Q: The target is a bacterial L-fucose mutarotase, with this sequence: MNAHIARHCLMLDLRNDPTVIAQYDAYHEAVWPEVLEALKASGIVDMTIWRRETRLVMLIKTEPDFSFDKLVAGPDVHPRVTEWNALMASFQQPLPNASTKEWQPAKLAFNMQTQLKRP

The starting design is a 67-residue minibinder: NFAGLPPAERARRERIEEIKQDLKQNIGFLKMQEERGMTGAKAQALAEMARKRIVELKQELREVLAQ

This is the structural model for those sequences.
Amino acid sequence: MNAHIARHCLMLDLRNDPTVIAQYDAYHEAVWPEVLEALKASGIVDMTIWRRETRLVMLIKTEPDFSFDKLVAGPDVHPRVTEWNALMASFQQPLPNASTKEWQPAKLAFNMQTQLKRP
Amino acid sequence: NFAGLPPAERARRERIEEIKQDLKQNIGFLKMQEERGMTGAKAQALAEMARKRIVELKQELREVLAQ
Repeated sequence: MNAHIARHCLMLDLRNDPTVIAQYDAYHEAVWPEVLEALKASGIVDMTIWRRETRLVMLIKTEPDFSFDKLVAGPDVHPRVTEWNALMASFQQPLPNASTKEWQPAKLAFNMQTQLKRP
Repeated sequence: NFAGLPPAERARRERIEEIKQDLKQNIGFLKMQEERGMTGAKAQALAEMARKRIVELKQELREVLAQ
């Protein structure tokens, strides 16, 4: 039973360059094995990335103690994961009005199941 | 370090660095395709896009350097 699984929605943009967009897609058709292992080991239970034009949406399910910091800055980060993250940063740009190229959390606006459980 | 330059020269130097990074990215993509043995119509179309982008970036770099 997954009683403690947390859900997150994060957003980011790609640079508005057709070649960047196509290459981003191609890299994600076969994500490097070291990256997949790092995602799994970090407490991520499931991840999808959705793209419309330049806008990215990441949907993840995580164990309760998950932190993105463990993926990118932990003492055990595999060199290929560091390389992958730098490569991905080269494709990405901040959301409008954001000051960083980091994935930005979106606010949960509606959860149907929570409302269906109200007395 | 571009901090001490006039705004126009800072912008020019920053654009040069962006072009170099974009060249590295496109060349790296072609290398990844070659190493992975990626073939077929989709792979060829992606490689053609990357090669075309490299040509465009090299031309832009020549123009910026000549300024």

How does it sit on the target?

A: All structures and binding outcomes described here come from computational prediction, not measurement. Two binder helices meet the target. On the first, Phe29 lies against the target's Gln23, Ala26 and Tyr27, and Met32 also touches Tyr27. The binder's Asn26 hydrogen bonds to Gln23, while its Gln25 hydrogen bonds to the target's Arg15 and Ser90 and rests on Phe91. Binder Asp22 forms a salt bridge with that arginine, though it is also near the target's like-charged Asp17.

On the second helix, Lys42 pairs with the target's Glu29, Leu46 touches its Ala22, and Met49 covers its Pro18, Thr19 and Ala22.

Q: What happens with Gln25 to Val and Asn26 to Tyr, on the binder's first helix?

A: Predicted affinity is about the same, so the starting design stays. Val25 gives up the glutamine's contacts and makes a backbone hydrogen bond to the target's Gln23, while Tyr26 leaves Gln23 to hydrogen bond with Asp17 and lie against it and Thr19. The binder shifts: Met32 gains contacts, Phe29 trades the target's Ala26 and Tyr27 for Thr19, and Lys42 loses its salt bridge. Gains and losses seem to cancel.

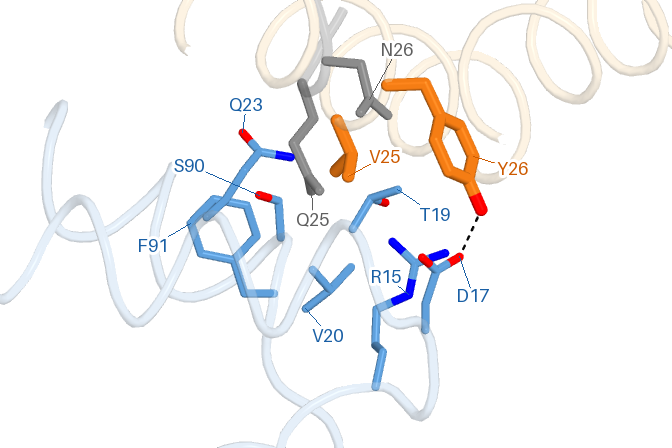
Gln25 to Val and Asn26 to Tyr, with old side chains gray, new ones orange, and target residues including Asp17, Gln23 and Ser90 blue. Dashes in these pictures mark polar contacts in a single prediction; the text counts only contacts that most of the models share.

Q: And Met49 to Trp, on the second helix?

A: Predicted binding is weaker. The flexible methionine fits over the target's Pro18, Thr19 and Ala22, where a large, rigid indole may be hard to accommodate. That is an inference, since the variant has no reliable placement on the target.

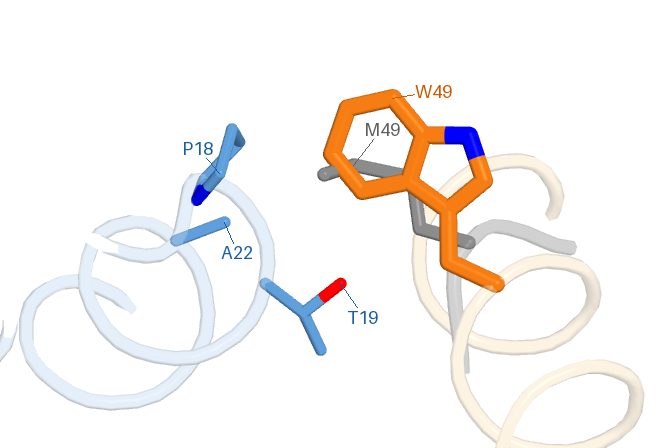
Met49 to Trp, beside the target's Pro18, Thr19 and Ala22.

Q: What does Phe29 to Glu do on the first helix?

A: Predicted affinity falls sharply. The ring that covers the target's Gln23, Ala26 and Tyr27 is gone, and no dependable binding arrangement emerges. A carboxylate is probably costly to bury against this uncharged patch.

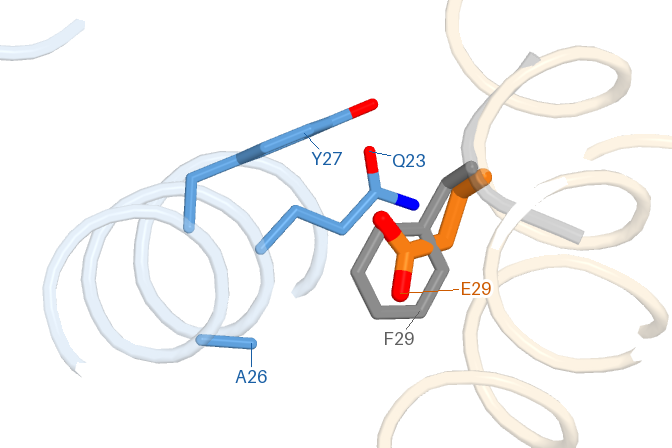
Phe29 to Glu, overlaid on the earlier design's pose, with the target's Gln23, Ala26 and Tyr27.

Q: What about a neutral side chain, Phe29 to Asn?

A: This too is expected to hurt binding greatly, and the binder's position is uncertain. Charge alone therefore seems not to be the problem: a small polar amide also lacks the ring's broad nonpolar face.

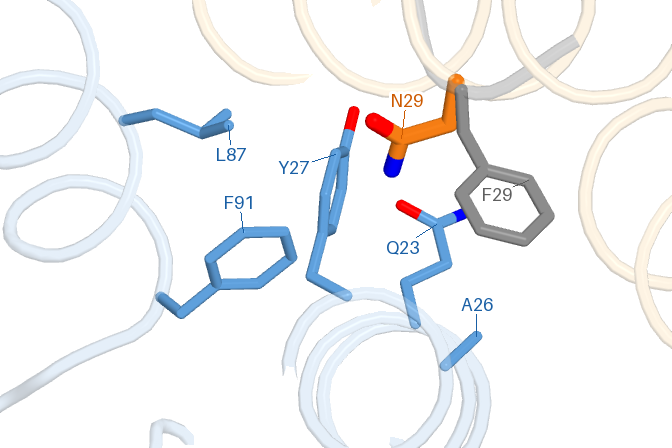
Phe29 to Asn, superimposed on the earlier design's pose, near the target's Gln23, Tyr27 and Phe91.

Q: And a nonpolar one, Phe29 to Val?

A: Predicted binding is much weaker. The new contacts cannot be assigned, but valine is short and branches next to the backbone, so it probably cannot span the surface that phenylalanine covers.

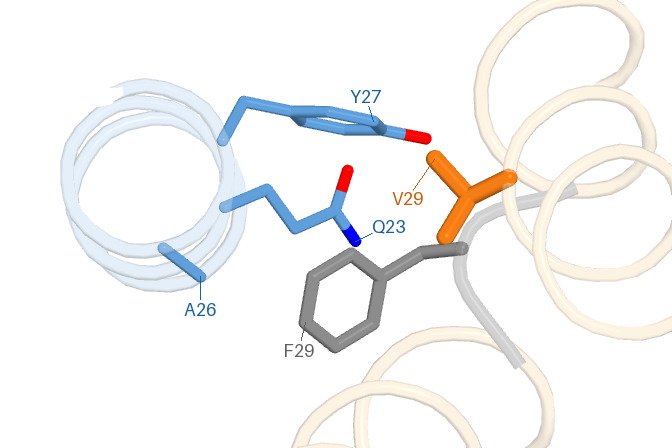
Phe29 to Val, with the target's Gln23, Ala26 and Tyr27.

Q: How does Asn26 to Met fare together with Phe29 to Tyr?

A: The pair is predicted to diminish binding, and gives no trustworthy pose. Methionine removes the amide that hydrogen bonds to the target's Gln23, while tyrosine keeps the ring but adds a hydroxyl that needs room and a partner. Either could be responsible.

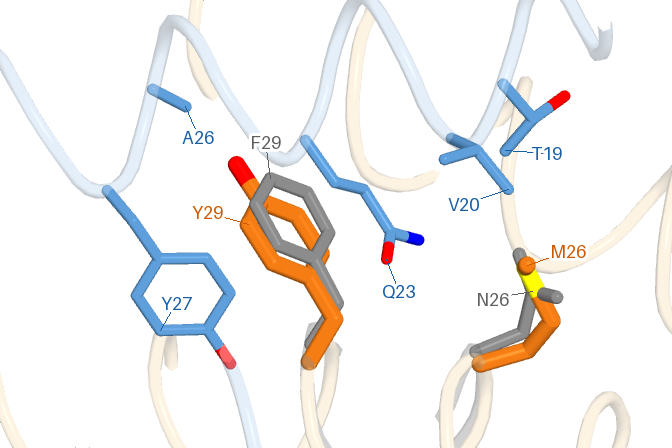
Asn26 to Met and Phe29 to Tyr, near the target's Thr19, Gln23 and Tyr27.

Q: What about Phe29 to Met alone?

A: Predicted affinity falls, though less than with Glu, Asn or Val. Its placement is unresolved, but a long, pliable nonpolar chain may replace part of the ring's contact with the target's Gln23, Ala26 and Tyr27.

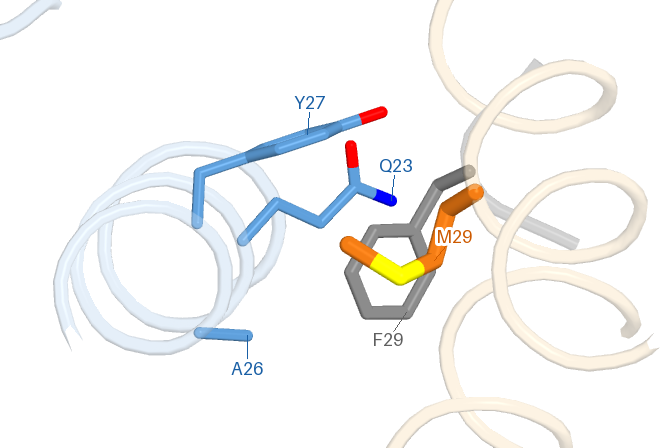
Phe29 to Met, beside the target's Gln23, Ala26 and Tyr27.

Q: And Phe29 to Ile, with Ala50 to Met on the second helix?

A: Predicted binding is far weaker, with no clear bound arrangement. Isoleucine branches like valine and may share its poor reach. Ala50 only grazes the target's Gln23, so methionine could crowd that spot, but the two effects cannot be separated.

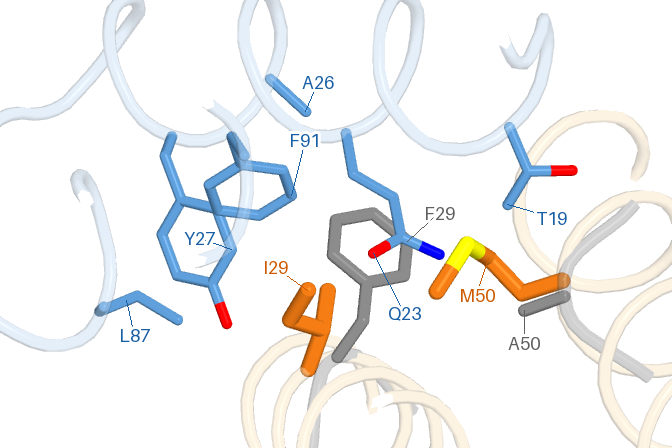
Phe29 to Ile and Ala50 to Met, overlaid on the earlier design's pose, with the target's Thr19, Gln23 and Tyr27.

Q: Further along the second helix, what does Arg53 to Tyr do?

A: It is expected to hurt binding. Arg53 only brushes the target's Asp17 and Thr19, and the variant cannot be placed reliably, so the contacts explain little. A stiff, bulky ring may fit poorly at this edge.

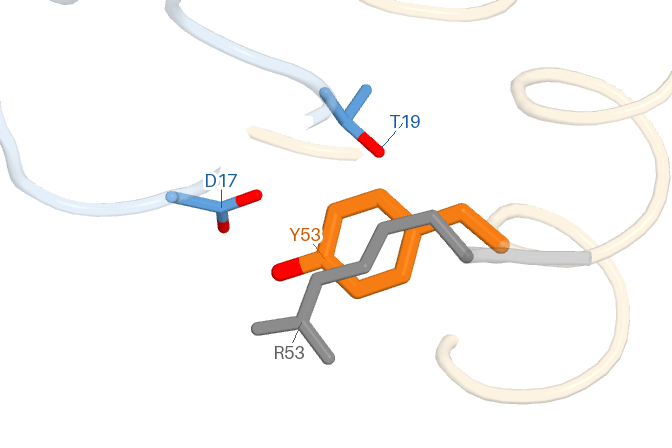
Arg53 to Tyr, near the target's Asp17 and Thr19.

Q: What about Leu46 to Phe with Ala50 to Val, one helical turn apart?

A: Predicted affinity falls. Leu46 rests on the target's Ala22 and Ala50 sits by its Gln23, so enlarging both might hold the helix away from the target. The new geometry is uncertain, and neither substitution can be singled out.

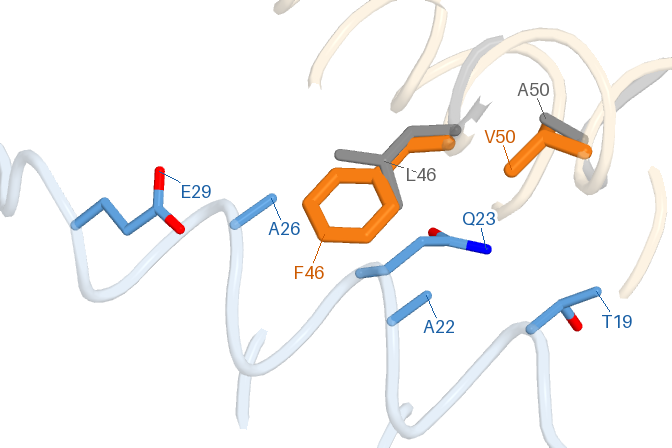
Leu46 to Phe and Ala50 to Val, with the target's Ala22, Gln23 and Ala26.

Q: And Met32 to Tyr with Met49 to Ile, one on each helix?

A: Together they are predicted to diminish binding. Met32 lies against the target's Tyr27, and Met49 against its Pro18, Thr19 and Ala22. Stiffer replacements may follow those surfaces less well, though there is no dependable structure to show it.

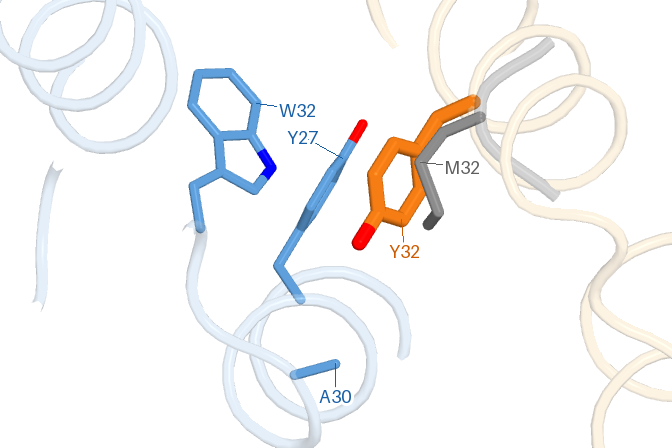
Met32 to Tyr, near the target's Tyr27, Ala30 and Trp32.

Q: What happens with Arg53 to Pro?

A: Predicted affinity hardly moves, and the starting design remains the best design so far. Proline keeps a faint contact with the target's Thr19. The binder's Gln25 gains a hydrogen bond to Gln23, perhaps offsetting the loss of Asp22's salt bridge to the target's Arg15. Proline often disturbs helices, but appears tolerated here.

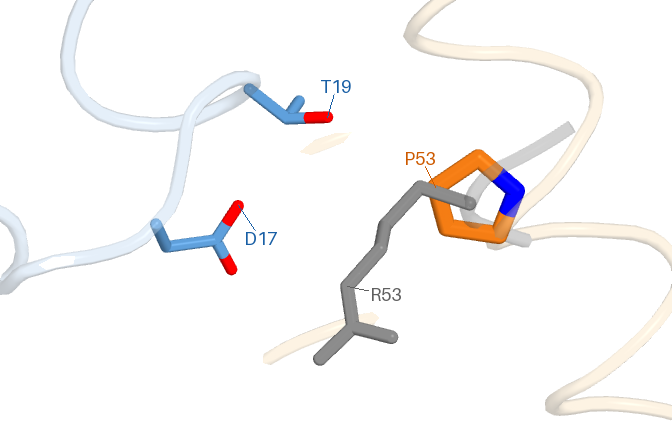
Arg53 to Pro, with the target's Asp17 and Thr19.

Q: Back on the first helix, what about Asn26 to Ser?

A: Predicted binding is stronger, making this the best design so far. Serine keeps the hydrogen bond to the target's Gln23, while the binder's Met49 loses contact with Pro18. The shorter side chain may make the same bond with less crowding, though the contacts alone do not explain the gain.

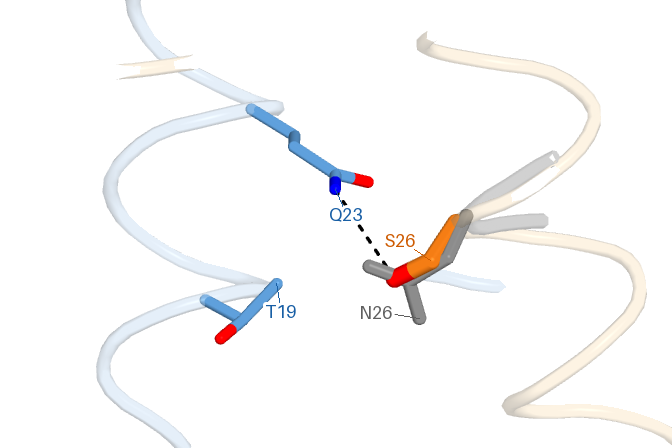
Asn26 to Ser, beside the target's Thr19 and Gln23.

Q: With Ser26 in place, what do Glu18 to Gln and Leu23 to Ile do on that helix?

A: Predicted affinity rises, and both are carried forward. Glu18 has no lasting contact, whereas Gln18 lightly touches the target's Arg15. Binder position 23 makes no steady contact before or after, so any effect there may come through the binder's own packing. These small changes give no clear cause, and neither substitution can take the credit alone.

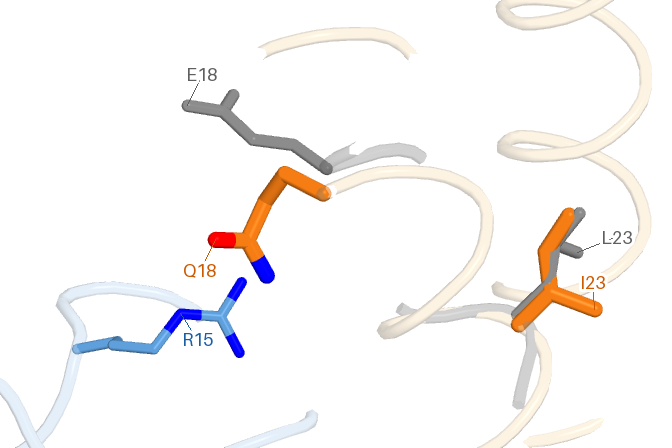
Glu18 to Gln and Leu23 to Ile, with the target's Arg15.

Q: What about adding Phe29 to Trp and Leu46 to Lys?

A: That is predicted to diminish binding severely, leaving no convincing pose. Tryptophan is aromatic but may be too large for phenylalanine's site, and lysine brings a charge to a position that starts out against the target's nonpolar Ala22. Either or both could matter.

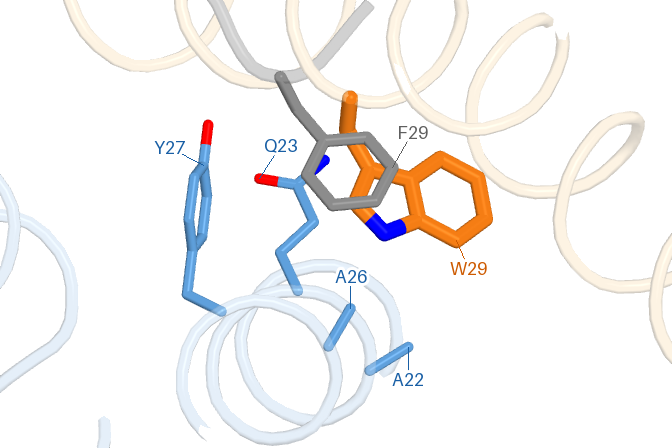
Phe29 to Trp, near the target's Ala22, Gln23, Ala26 and Tyr27.

Q: And Gln25 to Asn, on the first helix?

A: It is predicted to boost binding, and joins the best design so far. One methylene shorter, asparagine still hydrogen bonds to the target's Ser90 and rests on Phe91. Elsewhere, the binder's Gln18, Gln21 and Met49 gain contact with the target's Arg15, Ser90 and Ala22, respectively. The shorter amide plausibly lets the surfaces settle closer together.

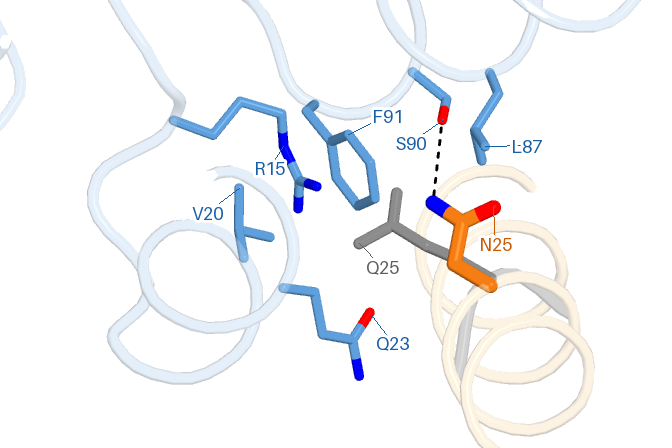
Gln25 to Asn, with target residues including Arg15, Ser90 and Phe91.

Q: From there, what does Gln18 to Asp do?

A: Predicted binding is weaker, so Gln18 stays. Glutamine lies against the target's Arg15, but aspartate makes no steady contact, and the binder's Met49 comes off Ala22. Aspartate may be too short, yet the longer Glu18 also fails to engage the arginine, suggesting that an opposite charge is not enough here.

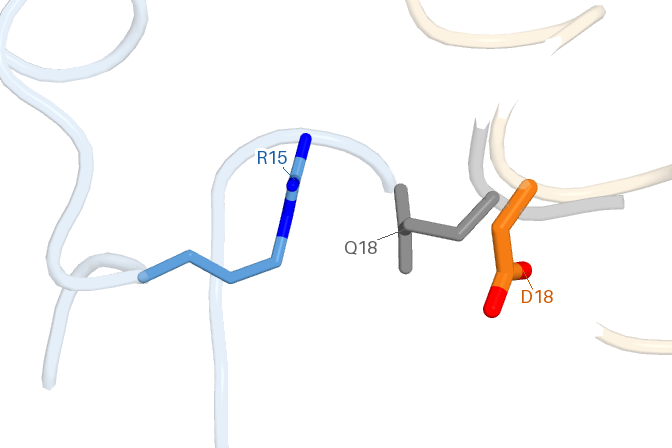
Gln18 to Asp, with the target's Arg15.

Q: What about Gln59 to Arg, late in the second helix?

A: Predicted affinity is essentially unchanged, and the substitution is not kept. Neither side chain holds a contact with the target, which probably explains the indifference. The binder's Met49 loses its contact with the target's Ala22 without evident cost.

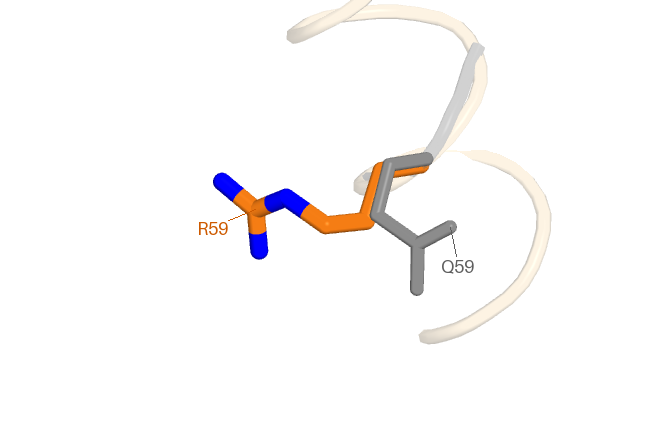
Gln59 to Arg, with no target residue near enough to be drawn.

Q: And Arg36 to Asp, at the end of the first helix?

A: Predicted binding is about as strong as before, so Arg36 stays. Arginine hydrogen bonds to the backbone of the target's Ala30, and aspartate makes no lasting contact. A bond at the rim may be worth little because water can replace it.

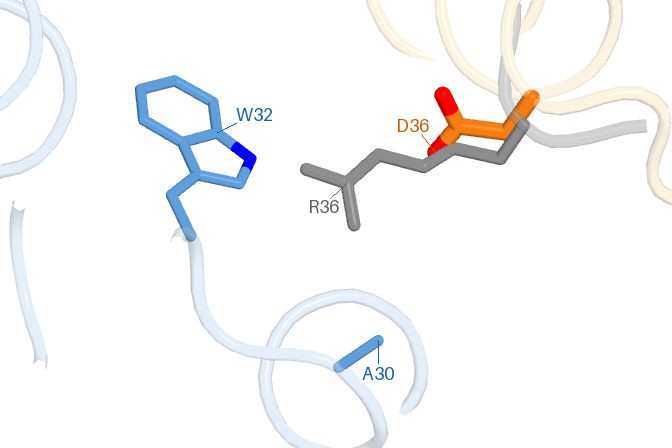
Arg36 to Asp, near the target's Ala30 and Trp32.

Q: Which design is the best overall?

A: It carries Glu18 to Gln, Leu23 to Ile, Gln25 to Asn and Asn26 to Ser: NFAGLPPAERARRERIEQIKQDIKNSIGFLKMQEERGMTGAKAQALAEMARKRIVELKQELREVLAQ

Its predicted binding is much stronger than the starting design's, and its interface is modelled with confidence.

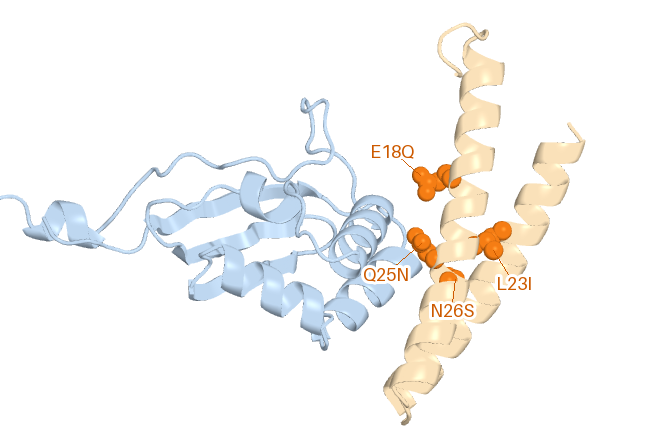
The whole final complex, with the target pale blue, the binder pale orange and side chains that differ from the start as orange spheres.

Q: So what does this target want from a binder?

A: Above all, the predictions favor phenylalanine at binder position 29, against the target's Gln23, Ala26 and Tyr27. Every variant that replaces it has lower predicted affinity, with methionine the least costly of the single substitutions. Beside it they favor compact hydrogen bonding side chains: Ser26 for the target's Gln23, and Asn25 for its Ser90, next to Phe91. The target's Arg15 is met by Asp22 and a neutral Gln18, the latter introduced together with Ile23. Two like-charge pairings remain, binder Arg15 near target Arg15 and binder Asp22 near target Asp17, and no variant tests them directly.

Around this center, the favored design keeps flexible methionines, Met32 on the target's Tyr27 and Met49 on its Thr19 and Ala22. The binder's Lys42 and Arg53 form salt bridges to Glu29 and Asp17, although proline at 53 is tolerated in the starting design. Positions 36 and 59 accept the substitutions tried.

The predictions argue against small or polar side chains at 29, aspartate at 18, tryptophan at 49 and tyrosine at 53. Extra bulk at 46 and 50 also looks unfavorable, though that rests only on combined substitutions.